User: The target is a cupin type-2 domain-containing protein from Burkholderiales.

Target sequence: MDAARKQGQSGAVYDIVSRVRLVEERNYRVTQITMQGDQRSPWHVHTEIEDLFYITAGVLRITQHNPPETREIHAGESFSIQAKRPHFIEVADKRTVSFLLIQGYGQCDFNVVEDPNQPMTNGDT

Starting antibody Fv, numbered sequentially along each chain: VH: QVQLVESGPALVKPTQTLTLTCSFSGFKGKKYYFNASWIRQPPGKALEWLALISFYGNEHYSSSLKTRLTISKDTSKSQVVLTMTNMDPVDTATYYCARMQADFFTYEDALDLWGRGTLVTVSS VL: QPVLTQPPSASGTPGQRVTISCSGSSSIIMWFSISWYQQVPGTAPKLLIYGMFHRASGVPDRFSGSKSATSASLAISGLQSEDEADYYCAASDDPGGYSLVFGGGTKLTVL

Here is the predicted structure of the unmutated complex.
């Protein structure tokens, strides 16, 4: 991927090395993802589907809320995030992580949300 | 509630540079994760994709028009700007700004919100 | 640059089912989601179907999407006079999903 990305900046610069859609079907999809360094997703939530992560190389750190939870998932391991739980993912050790993301069963969506630990003040800014 | 509004309409002379601004509003106070795209449609002809800028600033261009196009985003002004150089009468078209809802892990490469369009006429 | 091919026109009578095809290389169909747009003359396009199969908000369930190895299809059942419009398919032409290509459009006439 030739996409320009910001390296080493603090704050909300989000990027990945690659994503390859392996399967796109009516009720599920499978994506191969590689991330490196300080890359992370934004906080987000899915309204209907679950995320299943299967790590093929490296270590992925997953942080959820409602309730708060953080896990590191190693190569050969898997982890599921239920619908409606806010979460984000990141590279655990500033190296490289590769994984399959299986999403389903149902209609996929992607809803960015505020960091539940640092909510912005609505209406006052 | 969410809106995209193109600048114009515009009349430009051949060889001039076109600058179009897309203003977006109605987002819930946050400069969230979405991608912005420009599409044009000559009178009576098909839609033609021009460019997209991702939420993290990566720029993507139609291969046939790449040398003439620049897309940029100014999140402080809630604007996306398209510049197209060396305009010619064949570039006369309605120009649309559109949103592609971003998906960090996978893509939804669909333009789910469109502006009303703006007519750009290149005089002969 | 990949090409998406649509028939230039289609027709049907009220109540019928009409399909509009969108053909491309098998790698486009396998790797990238197809979206469908309706454009009533004089207006901006409106998203009908995204992710090959999913109706956009407010789109009646008589619109549906499907795929095969080399093509995608938009189906309109219970055809109505207001369905007379131009229909476009679109797909990404790169694995990241950020570069788009449109089909040439299909003019649907309701007889």
């Amino acid at each position: 991927m030739d996409a320009a990305r910001k390296q080493g900046q603090s704050g909300a610069v989000y990027d990945i090395v690659s994503r390859v859609r392996l399967v796109e079907e009516r009720n599920y999809r499978v994506t191969q993802i590689t991330m490196q360094g300080d890359q992370r997703s934004p906080w987000h939530v899915h309204t209907e589907i679950e995320d299943l992560f299967y790590i093929t190389a490296g270590v992925l750190r997953i942080t959820q809320h409602n309730p708060p939870e953080t896990r590191e998932i190693h190569a050969g391991e898997s982890f599921s995030i239920q619908a409606k739980r806010p979460h984000f993912i990141e590279v655990a050790d500033k190296r490289t992580v590769s994984f399959l993301l299986i999403q389903g069963y149902g209609q996929c969506d992607f809803n960015v949300v505020e960091d539940p630990n640092q909510p912005m003040t609505n209406g006052d800014t | 509630q969410v809106q995209l509004v193109e600048s114009g309409p515009a009349l430009v002379k051949p060889t001039q540079t076109l600058t179009l601004t897309c203003s977006f509003s109605g987002f819930k106070g946050k400069k969230y994760y979405f991608n912005a795209s420009w599409i044009r449609q000559p009178p009576g002809k098909a839609l033609e994709w021009l460019a997209l800028i991702s939420f993290y600033g990566n720029e993507h261009y139609s291969s046939s028009l790449k040398t003439r196009l620049t897309i940029s985003k100014d999140t402080s002004k809630s604007q996306v700007v398209l510049t197209m150089t060396n305009m010619d009468p064949v570039d006369t078209a309605t120009y649309y700004c559109a949103r592609m809802q971003a998906d960090f892990f996978t893509y939804e490469d669909a333009l789910d919100l469109w502006g009303r369009g703006t007519l750009v006429t290149v005089s002969s | 640059q990949p090409v998406l091919t649509q028939p230039p026109s289609a027709s049907g009578t009220p109540g019928q089912r009409v399909t509009i095809s969108c053909s491309g290389s098998s790698s486009i169909i396998m790797w990238f989601s197809i979206s469908w747009y309706q454009q009533v003359p004089g207006t901006a396009p409106k998203l009908l179907i995204y992710g090959m199969f999913h109706r956009a908000s407010g789109v009646p369930d008589r619109f549906s999407g499907s795929k095969s190895a080399t093509s995608a299809s938009l189906a309109i059942s219970g055809l109505q006079s207001e369905d007379e419009a131009d229909y476009y398919c679109a797909a990404s032409d790169d694995p990241g999903g950020y570069s788009l290509v449109f089909g040439g459009g299909t003019k649907l006439t309701v007889l």

Model: The structures and binding effects, however plausible, are computed rather than measured.

User: What happens with heavy-chain tyrosine 32 to proline and tyrosine 56 to asparagine?

Model: Predicted binding is unchanged, so the starting design stays. Position 32 has no steady contact either way. Asn56 keeps target Tyr14, hydrogen-bonds to its backbone and reaches Ala12 and Asp15, without net benefit.

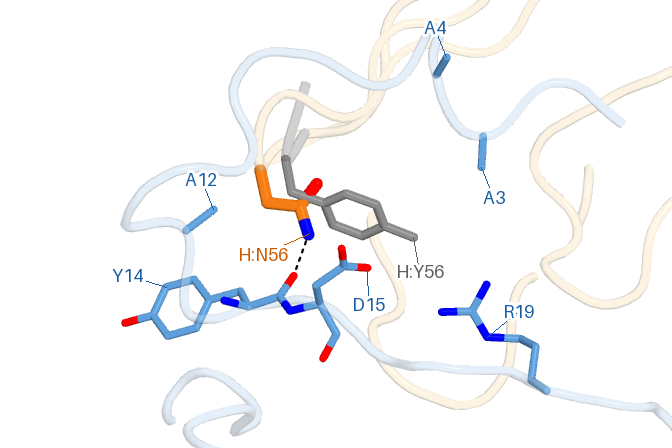
Heavy-chain tyrosine 56 (gray) to asparagine (orange), with target Ala12, Tyr14 and Asp15 (blue). Only one of the repeated predictions is pictured each time, with dashes for its possible hydrogen bonds; the text goes by what most predictions agree on, which may be fewer bonds.

User: And heavy-chain tyrosine 32 to alanine and tyrosine 56 to asparagine, with light-chain phenylalanine 53 to tryptophan and tyrosine 98 to arginine?

Model: This variant is inferior by the score. Light-chain Phe53 originally rests against target Glu24, Glu25 and Arg26, but the new pose is too uncertain to explain the decline.

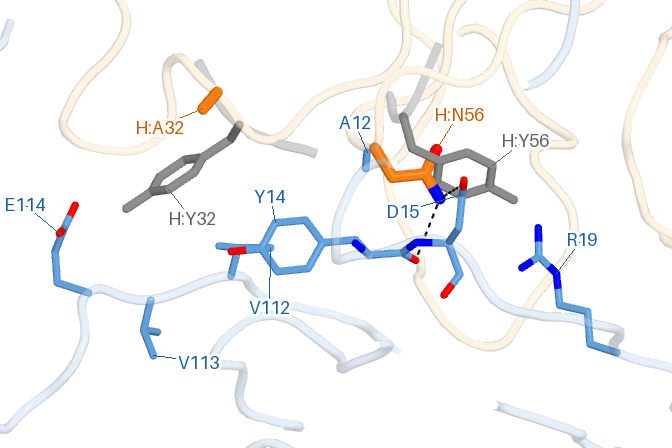
Heavy-chain tyrosine 56 to asparagine and tyrosine 32 to alanine, with target Tyr14 and Glu114.

User: What about heavy-chain tyrosine 107 to glycine and light-chain tyrosine 50 to phenylalanine?

Model: The pair is predicted to be tolerated, but is not kept. Gly107 gives up packing against target Arg21, and Phe50 lacks the hydroxyl that bonded to target Gln107. New hydrogen bonds elsewhere, to target Arg19 and Arg21, may compensate.

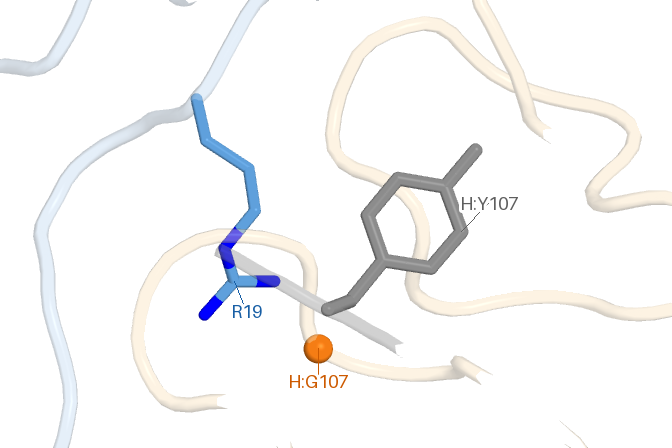
Heavy-chain tyrosine 107 to glycine, with target Arg19, the old binder overlaid on the new pose.

User: Heavy-chain glycine 29 to aspartate and phenylalanine 105 to tyrosine, plus light-chain methionine 30 to arginine and tryptophan 31 to asparagine?

Model: Predicted binding is improved, and all four edits carry forward. In CDR-H3, Tyr105 stays in the target pocket of Ile33, Ile89, Leu101 and Phe110 while adding a hydrogen bond to His44. That plausibly helps, though this variant cannot separate the edits. Asp29 only grazes target Glu114, Arg30 makes no steady contact, and Asn31 loses target Val20.

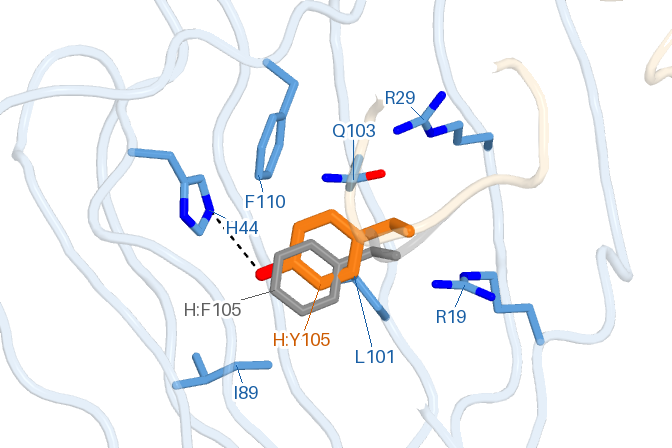
Heavy-chain phenylalanine 105 to tyrosine, with target His44, Ile89, Leu101 and Phe110.

User: How do heavy-chain aspartate 103 to asparagine and tyrosine 105 to isoleucine fare?

Model: Against the best design so far, predicted binding is reduced. Neutral Asn103 loses the salt bridge to target Arg29. Ile105 keeps the pocket's aliphatic contacts but misses target His44 and Phe110. Either loss could matter.

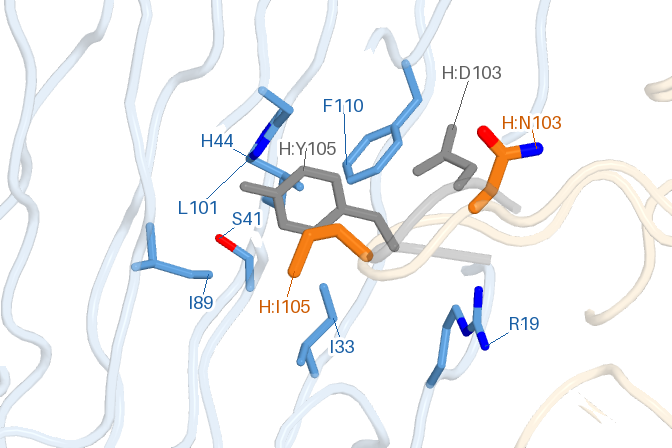
Heavy-chain tyrosine 105 to isoleucine and aspartate 103 to asparagine, with target Arg19, His44 and Phe110.

User: Heavy-chain tyrosine 105 to aspartate with light-chain serine 92 to histidine?

Model: This is predicted to be damaging. Asp105 still bonds to target His44, but loses Ile33 and Ile89 and sits near Asp51, which probably repels it. Heavy-chain Asp103 also loses its salt bridge, while His92 has no steady contact.

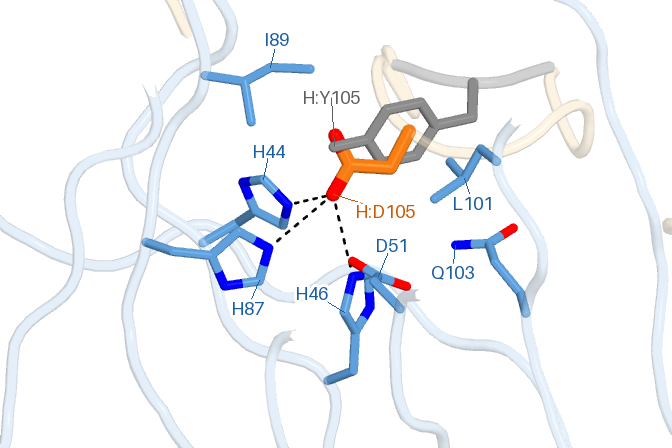
Heavy-chain tyrosine 105 to aspartate, with target His44, Asp51 and Leu101.

User: What of heavy-chain tyrosine 32 to proline, alanine 102 to glutamate and phenylalanine 104 to tryptophan, with light-chain tyrosine 98 to glutamate?

Model: Predicted binding is greatly reduced. Trp104 keeps phenylalanine's partners, but Pro32 loses target Glu114 and Met120. The glutamates give up packing along target Ala12, Val13 and Tyr14, a largely nonpolar stretch that probably suits charge poorly.

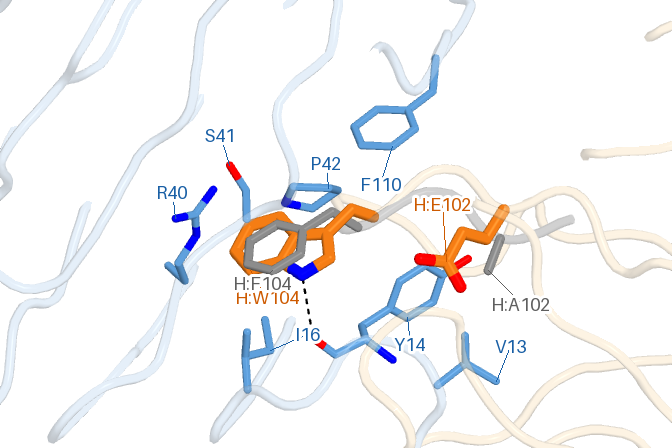
Heavy-chain phenylalanine 104 to tryptophan and alanine 102 to glutamate, with target Val13, Tyr14 and Phe110.

User: And heavy-chain histidine 60 to tyrosine and tyrosine 107 to serine?

Model: This variant is superior by the score and becomes the best design so far. Tyr60 in CDR-H2 reaches target Ala12, where histidine had no steady contact. Ser107 stays against target Arg19 but gives up Ala12 and a backbone hydrogen bond. The smaller residue may let the antibody resettle, as heavy-chain Lys28 now meets target Glu114 and Met120, though neither edit is isolated.

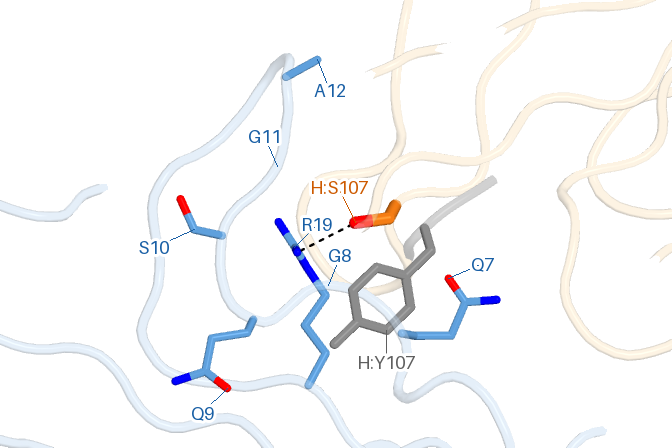
Heavy-chain tyrosine 107 to serine, with target Ala12 and Arg19.

User: Heavy-chain aspartate 103 to lysine with light-chain asparagine 31 to glutamine?

Model: Together they are predicted to be severely damaging. Lys103 loses both the salt bridge to target Arg29 and packing against Phe110, and a positive charge probably fits badly among the target's arginines. Gln31 gains target Arg21 without rescuing the variant.

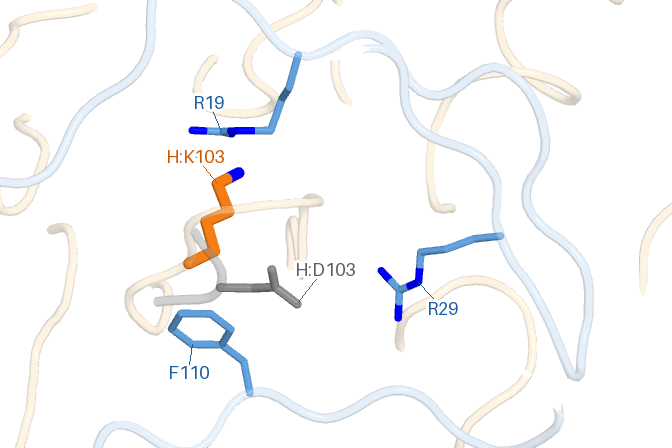
Heavy-chain aspartate 103 to lysine, with target Arg19, Arg29 and Phe110.

User: What about heavy-chain phenylalanine 104 to tryptophan and serine 107 to phenylalanine?

Model: The variant is far inferior by the score. Both residues keep their packing partners, although Trp104 loses its backbone hydrogen bond to target Arg19. Added bulk may displace the loop, but the contacts hardly explain so large a drop.

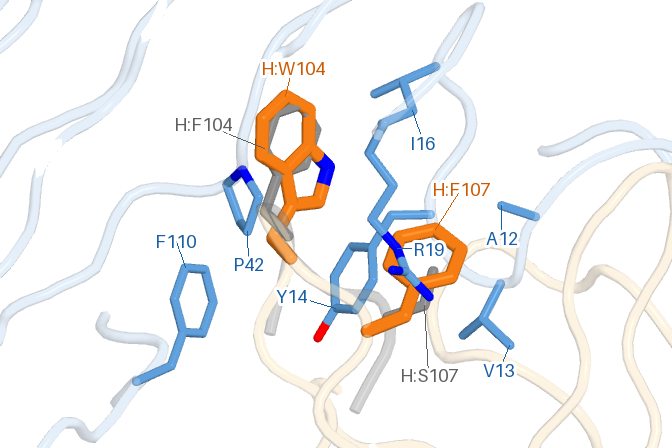
Heavy-chain phenylalanine 104 to tryptophan and serine 107 to phenylalanine, with target Tyr14, Arg19 and Pro42.

User: Heavy-chain tyrosine 56 to methionine and light-chain phenylalanine 53 to aspartate?

Model: Predicted binding is reduced. Met56 trades target Val13, Tyr14 and Asp15 for Arg40. In CDR-L2, Asp53 loses the ring's contacts with target Glu24 and Arg26, and its neighbors lose hydrogen bonds to target Gln107 and Cys108.

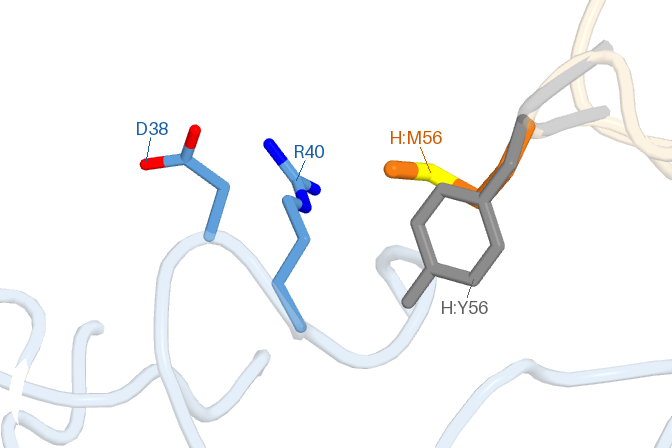
Heavy-chain tyrosine 56 to methionine, with target Asp38 and Arg40, the old binder overlaid on the new pose.

User: How about light-chain tyrosine 50 to arginine and aspartate 93 to threonine?

Model: These edits are predicted to be highly damaging. Framework position 50 loses its hydrogen bond to the backbone of target Phe110, and Thr93 cannot keep the salt bridge to target Arg5. The antibody adopts a different pose, suggesting that one or both contacts help orient it.

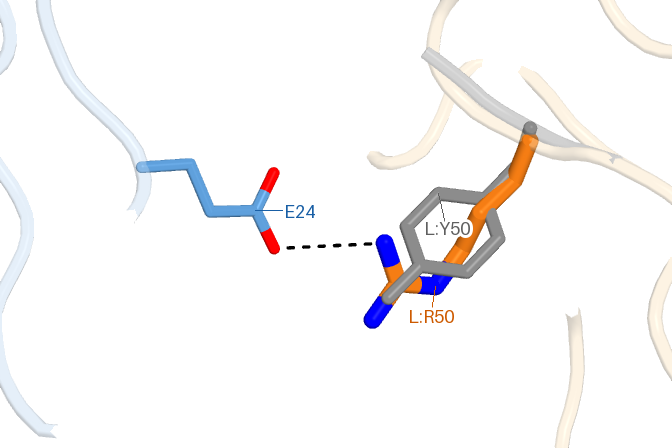
Light-chain tyrosine 50 to arginine, with target Glu24, the old binder overlaid on the new pose.

User: Heavy-chain aspartate 103 to phenylalanine and tyrosine 105 to glutamate?

Model: Predicted binding is sharply reduced. Phe103 forfeits the bridge to target Arg29. Glu105 bonds to target His44 but, like aspartate, sheds hydrophobic contacts and brings negative charge near Asp51.

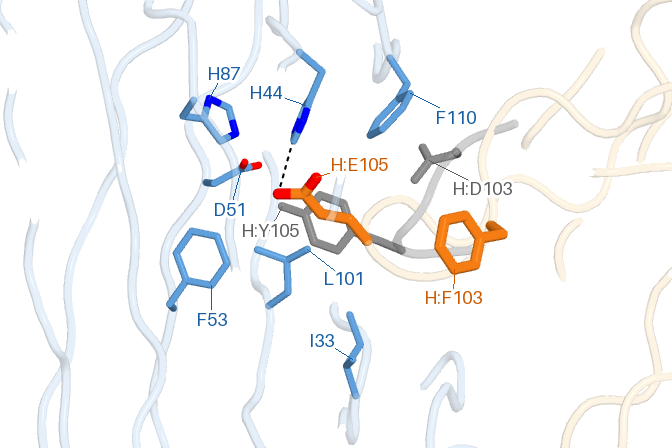
Heavy-chain tyrosine 105 to glutamate and aspartate 103 to phenylalanine, with target His44, Asp51 and Phe110.

User: And heavy-chain glutamine 101 to leucine with light-chain glycine 51 to asparagine?

Model: By the score, this variant is far inferior. Leu101 loses target Val112 and only brushes Phe110, while position 51 has no steady contact either way. Other heavy-chain contacts slip as the pose shifts, but the size of the loss is largely unexplained.

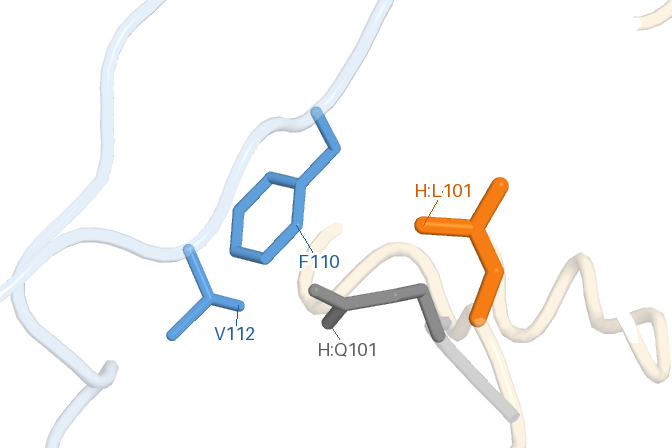
Heavy-chain glutamine 101 to leucine, with target Phe110 and Val112.

User: Heavy-chain tyrosine 33 to tryptophan and tyrosine 105 to phenylalanine, plus light-chain serine 27 to methionine and serine 33 to alanine?

Model: The combination is predicted to be damaging. Phe105 loses the hydrogen bond to target His44 and contact with Ile33. The other edited positions scarcely meet the target, which supports a role for the hydroxyl without proving it.

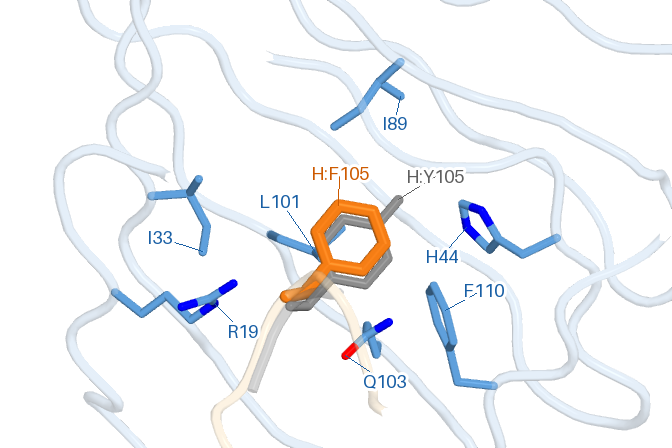
Heavy-chain tyrosine 105 to phenylalanine, with target Ile33, His44 and Leu101.

User: What about heavy-chain tyrosine 56 to methionine with light-chain phenylalanine 32 to tyrosine?

Model: The pair is predicted to be advantageous, and both edits are kept. Met56 retains only a glancing contact with target Val13, and Tyr32 just reaches target Arg5, so neither explains the gain directly. A new salt bridge from light-chain Lys67 to target Glu24 may contribute. Met56 also appears in the inferior variant with light-chain Asp53, making that aspartate the likelier cause there.

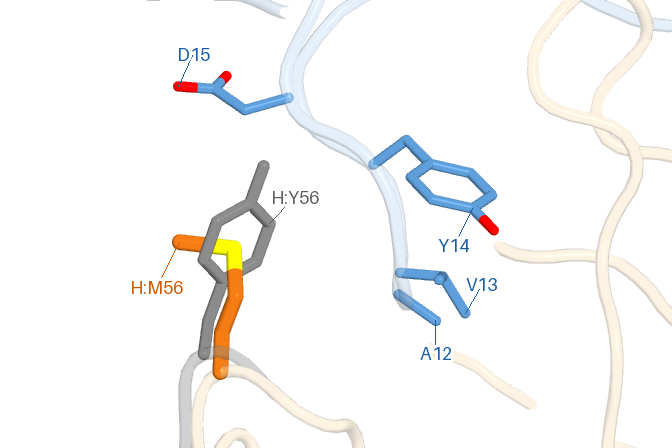
Heavy-chain tyrosine 56 to methionine, with target Val13, Tyr14 and Asp15.

User: Which design is best overall, and what does this target want?

Model: That last variant, far superior to the start by the score: VH: QVQLVESGPALVKPTQTLTLTCSFSGFKDKKYYFNASWIRQPPGKALEWLALISFMGNEYYSSSLKTRLTISKDTSKSQVVLTMTNMDPVDTATYYCARMQADFYTSEDALDLWGRGTLVTVSS VL: QPVLTQPPSASGTPGQRVTISCSGSSSIIRNYSISWYQQVPGTAPKLLIYGMFHRASGVPDRFSGSKSATSASLAISGLQSEDEADYYCAASDDPGGYSLVFGGGTKLTVL

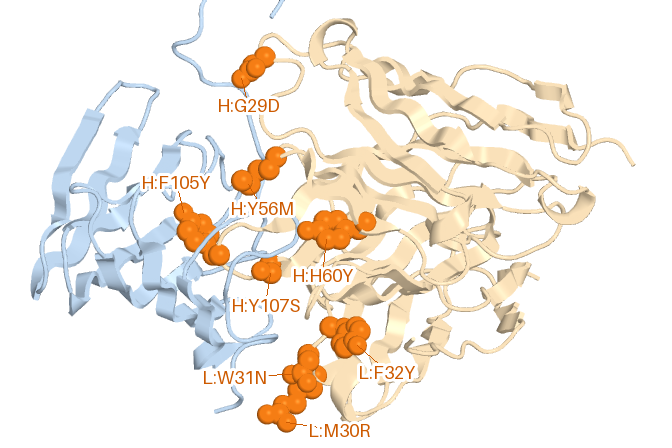
The final complex, with the target pale blue, the binder pale orange and side chains that differ from the start as orange spheres.

It carries heavy-chain Asp29, Met56, Tyr60, Tyr105 and Ser107, and light-chain Arg30, Asn31 and Tyr32.

Its confidently modelled interface centers on heavy-chain CDR-H3. There the predictions favor phenylalanine at 104, against target Tyr14, Ile16, Met35 and Pro42, and tyrosine at 105, filling the hydrophobic pocket and bonding to target His44. They favor acidic residues at 103 and 108 facing target Arg29, and small ones at 102 and 107. In the light chain, aromatic Tyr50 and Phe53 appear to support the pose, while Lys67 pairs with target Glu24.

Since edits come in groups, individual effects remain inferences. The predictions disfavor removing the negative charge at heavy-chain 103, enlarging 104, placing an acid or isoleucine at 105, putting acids against target Ala12 and Val13, and replacing those light-chain rings with charged residues.